# Varying a minibinder against ribosomal protein uS8

The surface covered by this binder was a largely hydrophobic patch, formed where a loop, a helix and several strands meet, with charged residues around its rim. It belongs to uS8, a protein of the small ribosomal subunit, here from flowering plants (Mesangiospermae). The binder was a helical minibinder of 70 residues.

Target sequence: MVRISVLNDALKSMFNAEKRGKRQVMIRPSSKVIIKFLIVMQKHGYIGEFEYVDDHRSGKIVVELNGRLNKCGVISPRFDVGVKEIEGWTARLLPSRQFGYIVLTTSAGIMDHEEARRKNVGGKVLGFFY

Starting binder sequence: PSEEFRQLVRGLRRAFRQGKLTDYPFMMMVMRFMMENPPSEEEVEILEAMHRALQRGDSALLEYLQRRYQ

Folding the sequences together gives this model.
């Protein structure tokens, strides 16, 4: 509950900031899950650079926005997705085969659905962006 | 809860009554909803409760939740 709320608030802040045309957004509190989610988004060019700022509490993250993020959010419950099911699910859920990503938490870490497929691992659905 | 959420619940109930609401259809309907409609904390709690009821085979609780929130 609380962990979902924290990630959900972070992703909502990013979506709202991008929609308003802002060039930066501050996310607080920071968490390892949030940072890993941001790494996946940055890898695909949906956000710019981000920086962790130690405020001697839970931390904050300043994220550069580049206008490419259309939407992002948390998926709950954390549904189980097998490796063989990934393609069928993404084809039905994402806006196109070339845009958008489902983010999974797997035994090998937090990663997008393409990396999960390449590593031949399944996991639980964490969220999405496109 | 939002009207879009109520429509989701009505769809889930329809699938349940048809004997078609297993974990996969539940997941697809919920994920499609959430990707278009950022859910409130209340909506998340309701969906989590419905999912647990579905997984346990607690048809009475699942039907109660569907009726209450449709």
């Amino acid at each position: 509950m609380v962990r979902i709320s924290v990630l959900n608030d972070a992703l909502k802040s990013m979506f709202n900031a991008e929609k308003r045309g802002k060039r930066q957004v501050m996310i607080r509190p920071s968490s390892k899950v949030i940072i890993k989610f941001l790494i996946v988004m940055q890898k695909h060019g949906y956000i710019g650079e981000f920086e962790y700022v130690d405020d001697h509490r839970s931390g904050k993250i300043v994220v550069e926005l580049n206008g490419r993020l259309n939407k992002c959010g948390v998926i709950s419950p954390r549904f189980d997705v097998g490796v063989k099911e990934i393609e069928g699910w993404t084809a039905r859920l994402l806006p196109s085969r070339q845009f958008g990503y489902i983010v999974l938490t797997t035994s090998a870490g937090i990663m997008d659905h393409e990396e999960a497929r390449r590593k031949n691992v399944g996991g639980k659905v964490l969220g999405f962006f496109y | 809860p939002s009207e879009e959420f109520r429509q989701l619940v009505r769809g889930l109930r329809r699938a349940f009554r048809q004997g078609k609401l297993t974990d996969y259809p539940f997941m697809m309907m919920v994920m499609r909803f959430m990707m278009e409609n950022p859910p409130s904390e209340e909506e998340v709690e309701i969906l989590e409760a419905m999912h647990r009821a579905l997984q346990r085979g607690d048809s009475a609780l699942l039907e109660y939740l569907q009726r209450r929130y449709q």

All structures and effects on binding described here were computed, and none has been tested by experiment. Each round made one or more changes to the template, meaning the best design so far, which at first was the starting binder.

1. M31L changed a methionine in the binder's second helix that lay against target Ile75, Phe79, Leu93 and Val125. With M31L applied, binding to the target was presumably reduced, and the template stayed. The variant could not be placed reliably on the target, so its contacts were unknown. Leucine is also hydrophobic, but its shorter, branched side chain may have fitted the pocket less well than flexible methionine.

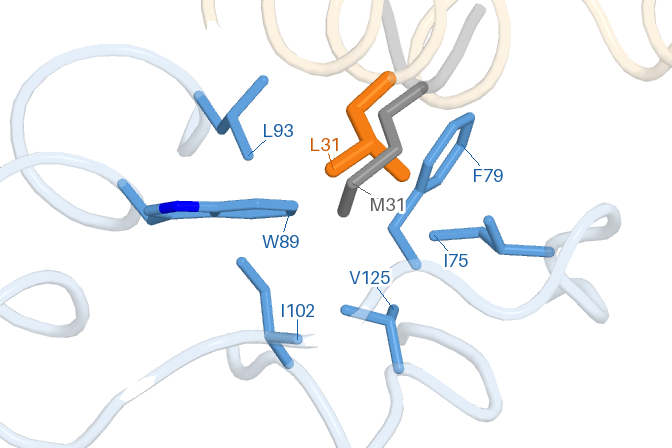
M31L is shown with the old side chain in gray, the new one in orange, and target Ile75, Phe79, Trp89, Leu93, Ile102 and Val125 in blue. Only one of the repeated predictions is pictured each time, with dashes for its possible hydrogen bonds; the discussion ignores those that don't recur across predictions.

2. Y24I+E41K replaced Tyr24 in the binder's second helix and Glu41 in its third, which hydrogen-bonded to target Arg92 and Ser5, respectively. Against the target, the variant was predicted to perform on par with the template, and it was not kept. Ile24 touched target Glu85, while Lys41 met Ser5 and formed a salt bridge with Asp9. Elsewhere the binder gained contacts with target Ile4, Ser5 and Lys71 but lost some with Phe79 and Leu93, so gains and losses may have cancelled.

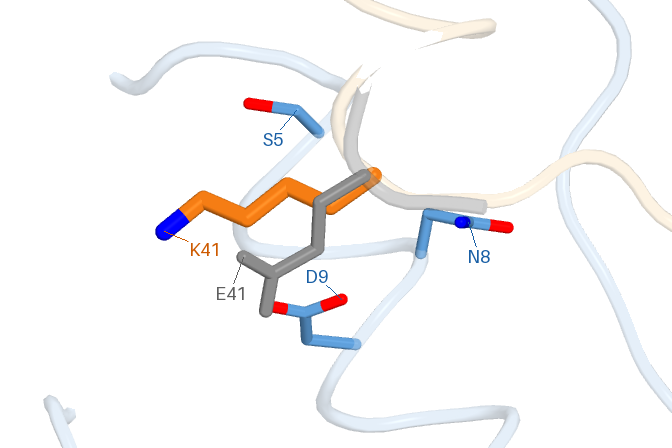
E41K is shown near target Ser5, Asn8 and Asp9, with the old binder laid onto the new pose.

3. M27I altered a second-helix methionine that rested on target Phe79 and Trp89. Carrying M27I, the modelled complex appeared as stable as the template, which was retained. Ile27 reached the same two rings, although binder His51 lost contact with target Pro77. Either hydrophobic side chain seemed able to cover this aromatic surface.

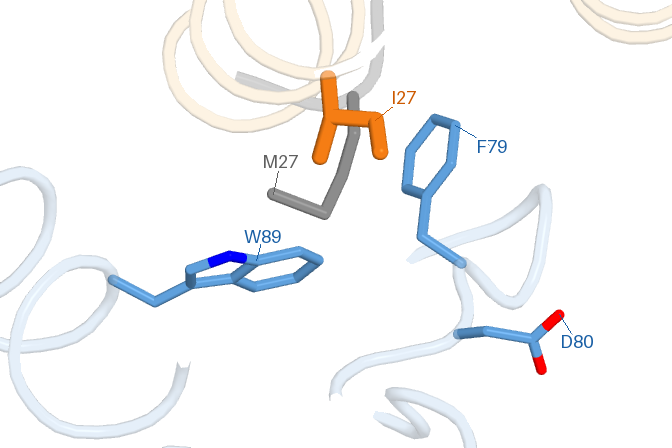
M27I is shown beside target Phe79, Asp80 and Trp89.

4. Y24M+M28Q replaced the tyrosine bonded to target Arg92 and a second-helix methionine that touched target Arg92 and Leu93. The computed verdict was unchanged binding, and neither change was carried forward. Met24 settled against target Trp89, while Gln28 kept only the Arg92 contact. A new hydrophobic contact at one position may have offset the loss at the other.

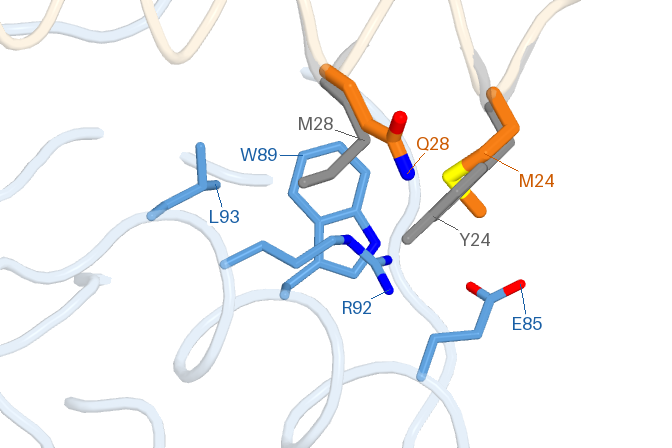
Y24M+M28Q is shown with target Glu85, Trp89, Arg92 and Leu93.

5. E41Q removed the charge from the binder glutamate that hydrogen-bonded to target Ser5. With E41Q applied, predicted binding was maintained, and the template stayed. Gln41 made no lasting contact with the target, suggesting that the original bond contributed little. Exposed hydrogen bonds are often worth little because water can satisfy both partners.

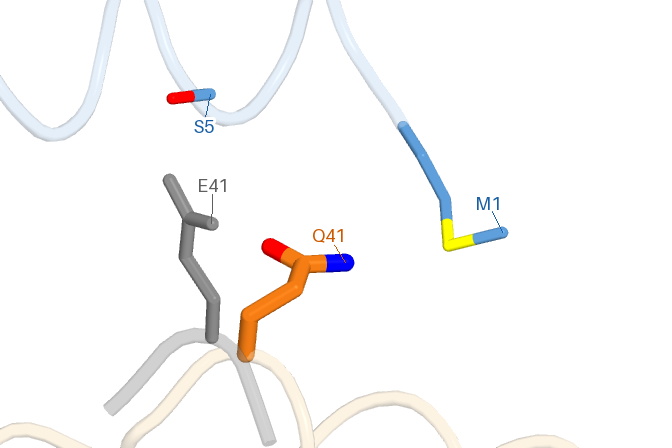
E41Q is shown near target Met1 and Ser5.

6. E48D shortened a third-helix glutamate that hydrogen-bonded to target Ser76 and leaned on Pro77. Against the target, the variant was predicted to perform worse than the template and was dropped. No dependable bound arrangement emerged. Because aspartate preserves the charge, the cause may have been its shorter reach or its lower tendency to form a helix.

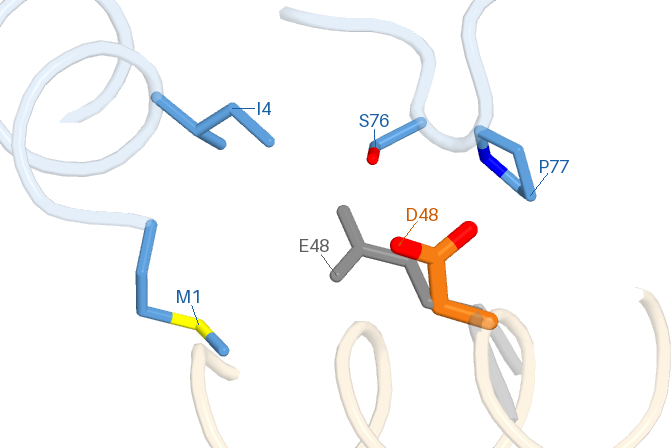
E48D is shown near target Met1, Ile4, Ser76 and Pro77, with the variant laid onto the earlier design's pose.

7. D23Y+M28L changed two residues of the binder's second helix: Asp23, which had no consistent target contact, and Met28, which touched target Arg92 and Leu93. Carrying both changes, the modelled complex appeared far more stable than the template, and this variant became the new template. Tyr23 lay against target Phe79 and hydrogen-bonded to the backbone of Asp80. Leu28 added target Trp89 to the earlier contacts, and binder Met27 now reached target Val81. Fuller coverage of the two aromatic residues probably helped, though neither change was tested alone.

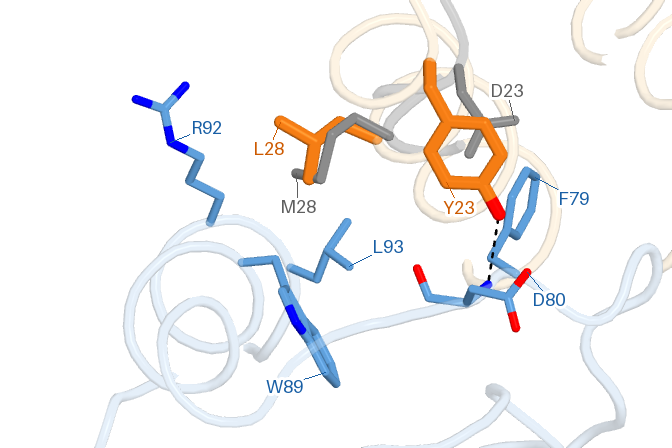
D23Y+M28L is shown with target Phe79, Asp80, Trp89, Arg92 and Leu93.

8. Y23K+L28M replaced the tyrosine that engaged target Phe79 and Asp80 and the leucine that covered target Trp89, Arg92 and Leu93. The computed verdict was reduced binding, so the template stood. Lys23 only grazed target Asp80, and Met28 missed Trp89. Binder Met31 picked up that tryptophan, but Met27 lost target Val81. A positive charge near an aspartate apparently did not replace the lost packing and backbone bond, although the two changes' effects could not be separated.

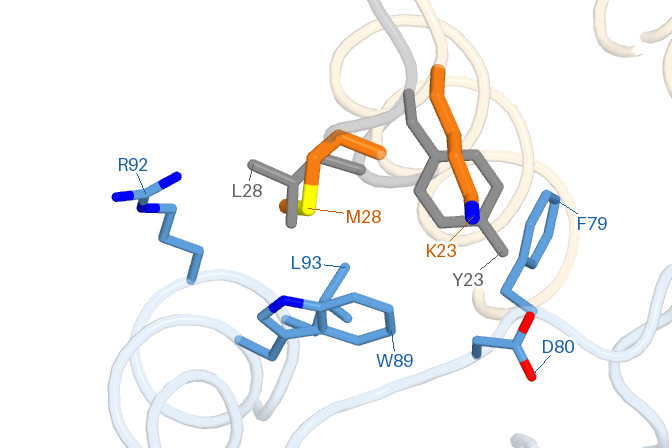
Y23K+L28M is shown with target Phe79, Asp80, Trp89, Arg92 and Leu93.

9. F26A removed a second-helix ring that sat against target Phe79. With F26A applied, binding was predicted to be greatly reduced, and the change was discarded. Ala26 made no lasting target contact, binder Tyr23 lost its hold on target Phe79 and Asp80, and Met27 lost Val81. New contacts with target Trp89 and Lys71 evidently did not compensate. The binder's phenylalanine probably supplied packing that a methyl group could not.

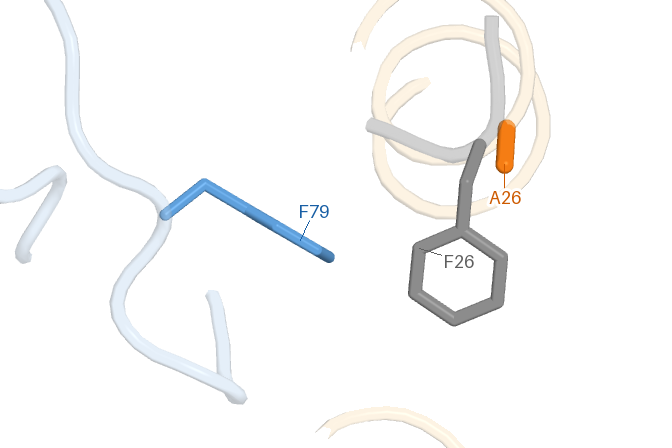
F26A is shown beside target Phe79.

10. M35V changed a methionine late in the second helix that extended among target Leu93, Ile102, Phe128 and Tyr130. Against the target, the variant was predicted to perform far worse than the template and was set aside. Val35 kept target Leu93 and Phe128 and made a backbone hydrogen bond to Lys71, but no longer reached Ile102 or Tyr130. Binder Met27 and Leu28 also lost some packing. Valine was probably too short to fill this pocket.

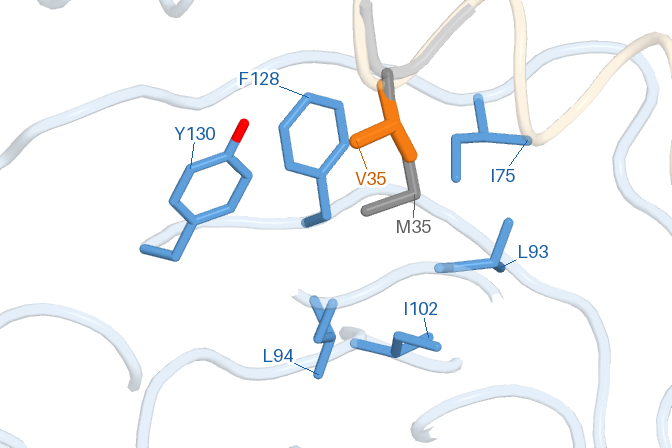
M35V is shown among target Ile75, Leu93, Leu94, Ile102, Phe128 and Tyr130.

11. F26V put a branched aliphatic side chain in place of the binder ring that touched target Phe79. Carrying F26V, the modelled complex appeared far less stable than the template, which stayed. Val26 had no consistent target contact, but this time binder Tyr23 kept its interactions. Since alanine and valine both fared poorly, the shared loss of the ring against Phe79 was the simplest explanation.

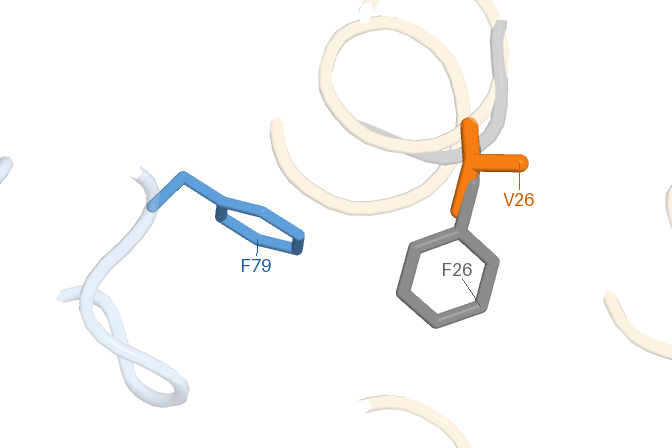
F26V is shown beside target Phe79.

12. M31L was tried on the current template, where the methionine contacted target Ile75, Phe79, Leu93, Ile102 and Val125. The computed verdict was sharply reduced binding, and Met31 was retained. As in round 1, the variant had no reliable placement. A loss in both backgrounds suggested that this pocket was sensitive to side-chain shape as well as hydrophobicity.

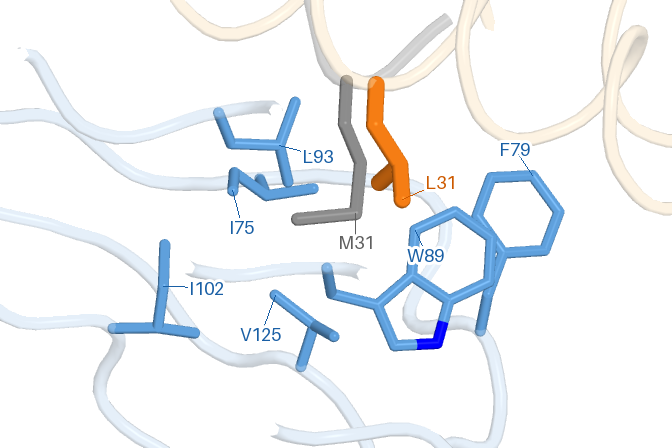
M31L is shown among target Ile75, Phe79, Trp89, Leu93, Ile102 and Val125.

13. Y24L replaced a binder tyrosine that, in this template, rested on target Trp89. With Y24L applied, binding was presumably enhanced, and the variant became the template. Leu24 only brushed target Trp89 and Arg92, so the contacts did not explain the gain. Leucine's strong preference for helices was one possible contribution.

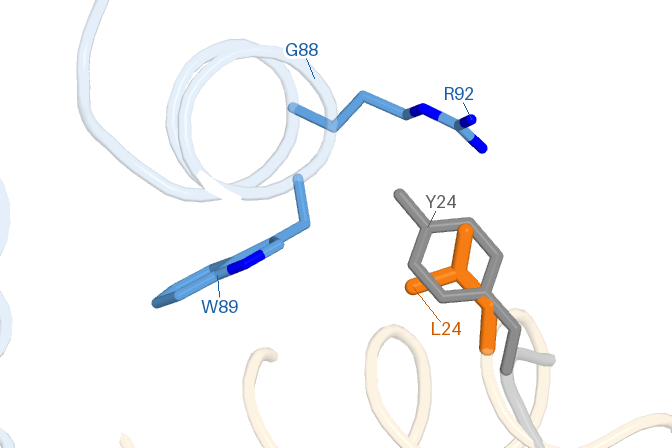
Y24L is shown near target Gly88, Trp89 and Arg92.

14. Y23L+E36K changed the tyrosine that engaged target Phe79 and the Asp80 backbone, along with a glutamate at the end of the second helix that skimmed target Lys71. Against the target, the variant was predicted to perform far worse than the template, and neither change was kept. Leu23 lost both interactions, while Lys36 made a backbone hydrogen bond to Lys71. Losing the tyrosine was a plausible cause, consistent with round 8, but placing a positive charge near the target's lysine could also have hurt.

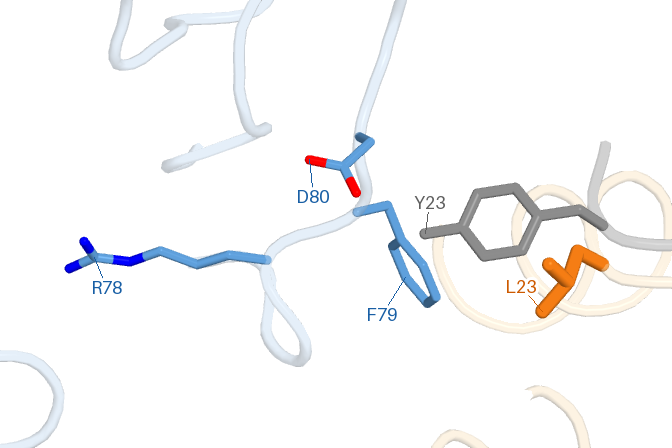
Y23L is shown beside target Arg78, Phe79 and Asp80.

15. E36P replaced only the binder glutamate that lightly touched target Lys71. Carrying E36P, the modelled complex appeared far less stable than the template, and the change was dropped. The variant could not be positioned with confidence. Proline lacks the amide hydrogen used in helical bonding and restricts the preceding residue, so it may have distorted the backbone around binder Met35.

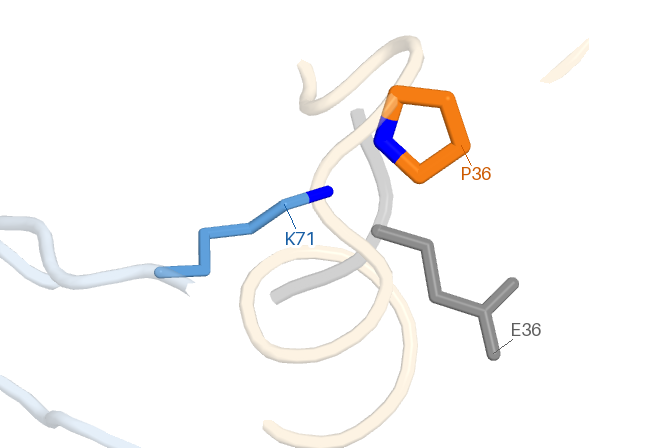
E36P is shown near target Lys71, with the variant laid onto the earlier design's pose.

16. L28K+V44I changed the leucine lying across target Trp89, Arg92 and Leu93 and a third-helix valine that just reached target Ser76. The computed verdict was greatly reduced binding, and the template stayed. Lys28 kept the Trp89 contact but lost the other packing and brought its charge close to Arg92. Ile44 merely grazed target Asn8 and Ser76. Repulsion and lost packing at binder position 28 seemed the likelier cause, though the pair did not isolate it.

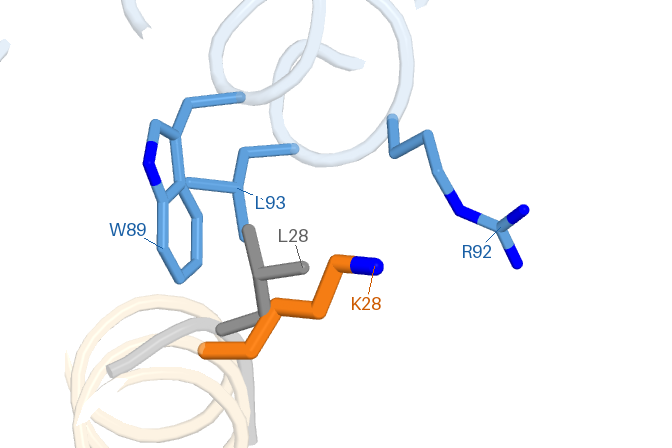
L28K is shown with target Trp89, Arg92 and Leu93.

17. R32A trimmed a second-helix arginine that hydrogen-bonded to the backbone of target Arg92. With R32A applied, binding was expected to be maintained, and the template kept its arginine. Ala32 made only a glancing contact with target Leu93. The bond may have been worth little, or its loss may have been balanced by removing a positive charge near the target's arginine.

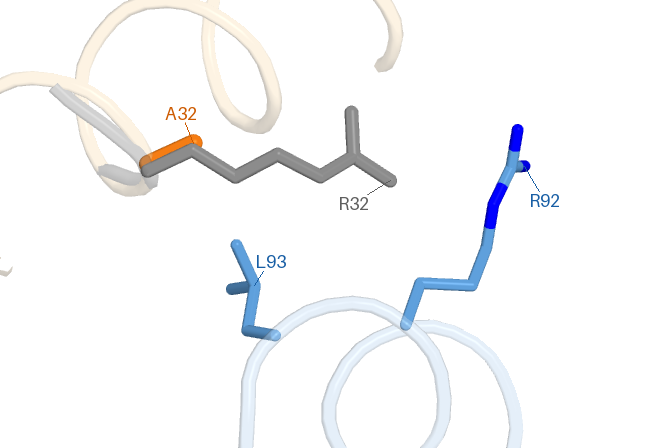
R32A is shown beside target Arg92 and Leu93.

18. P38D changed a proline in the loop between the binder's second and third helices, where it had no lasting target contact. Against the target, the variant was predicted to perform better than the template and replaced it. Asp38 lightly touched target Lys12 and Lys71. Binder Met35 and Asn37 gained backbone hydrogen bonds to Lys71, and Met35 reached target Ile75, while binder Glu48 lost its bond to target Ser76. A negative charge near the lysines may have helped, as may a loop freed from proline's constraint.

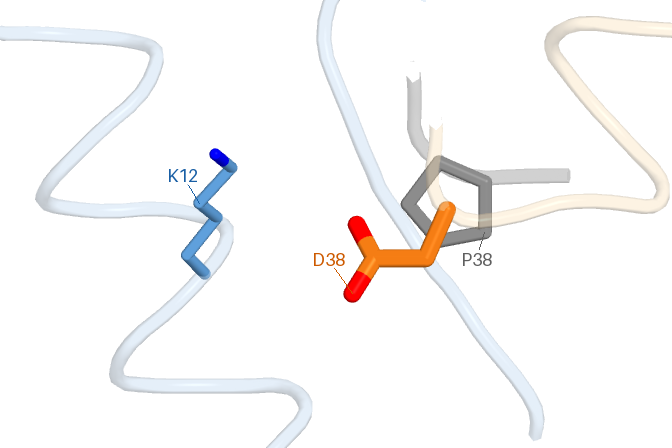
P38D is shown near target Lys12.

The best design overall was the round 18 variant, which carried D23Y+Y24L+M28L+P38D relative to the start. It was predicted to bind far better than the starting binder, and its interface was modelled with confidence.

Final binder sequence: PSEEFRQLVRGLRRAFRQGKLTYLPFMLMVMRFMMENDPSEEEVEILEAMHRALQRGDSALLEYLQRRYQ

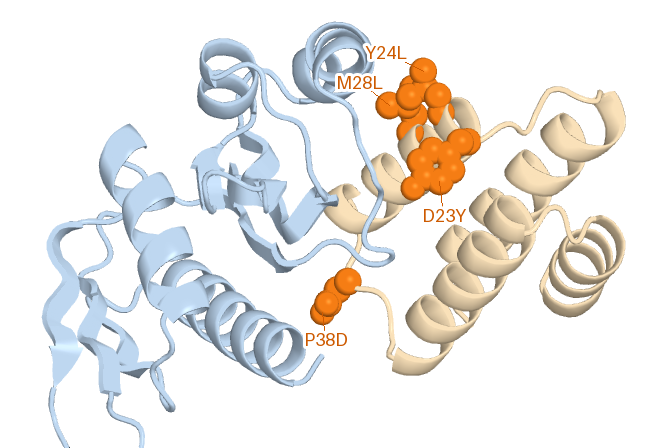
The whole final complex is shown with the target in pale blue, the binder in pale orange, and side chains that differ from the start as orange spheres.

The predictions favored a binder whose second helix laid large hydrophobic side chains across target Phe79, Trp89, Leu93 and the neighboring strands. On the binder, that meant an aromatic ring at position 26 and long, flexible methionines at 31 and 35, while 27 accepted methionine or isoleucine. Tyrosine at 23, which offered both packing and a bond to the target's backbone, and leucine at 28 were favored as a pair. Binder Val30, Met34 and His51 added packing but were never varied.

At the edges, the predictions favored leucine at binder position 24, aspartate at 38 near the target's lysines, and glutamate over aspartate at 48, while 32 and 41 tolerated the replacements tried. They argued against small side chains at 26 or 35, leucine at 31, proline at 36 and, less certainly, a positive charge at 28 facing target Arg92.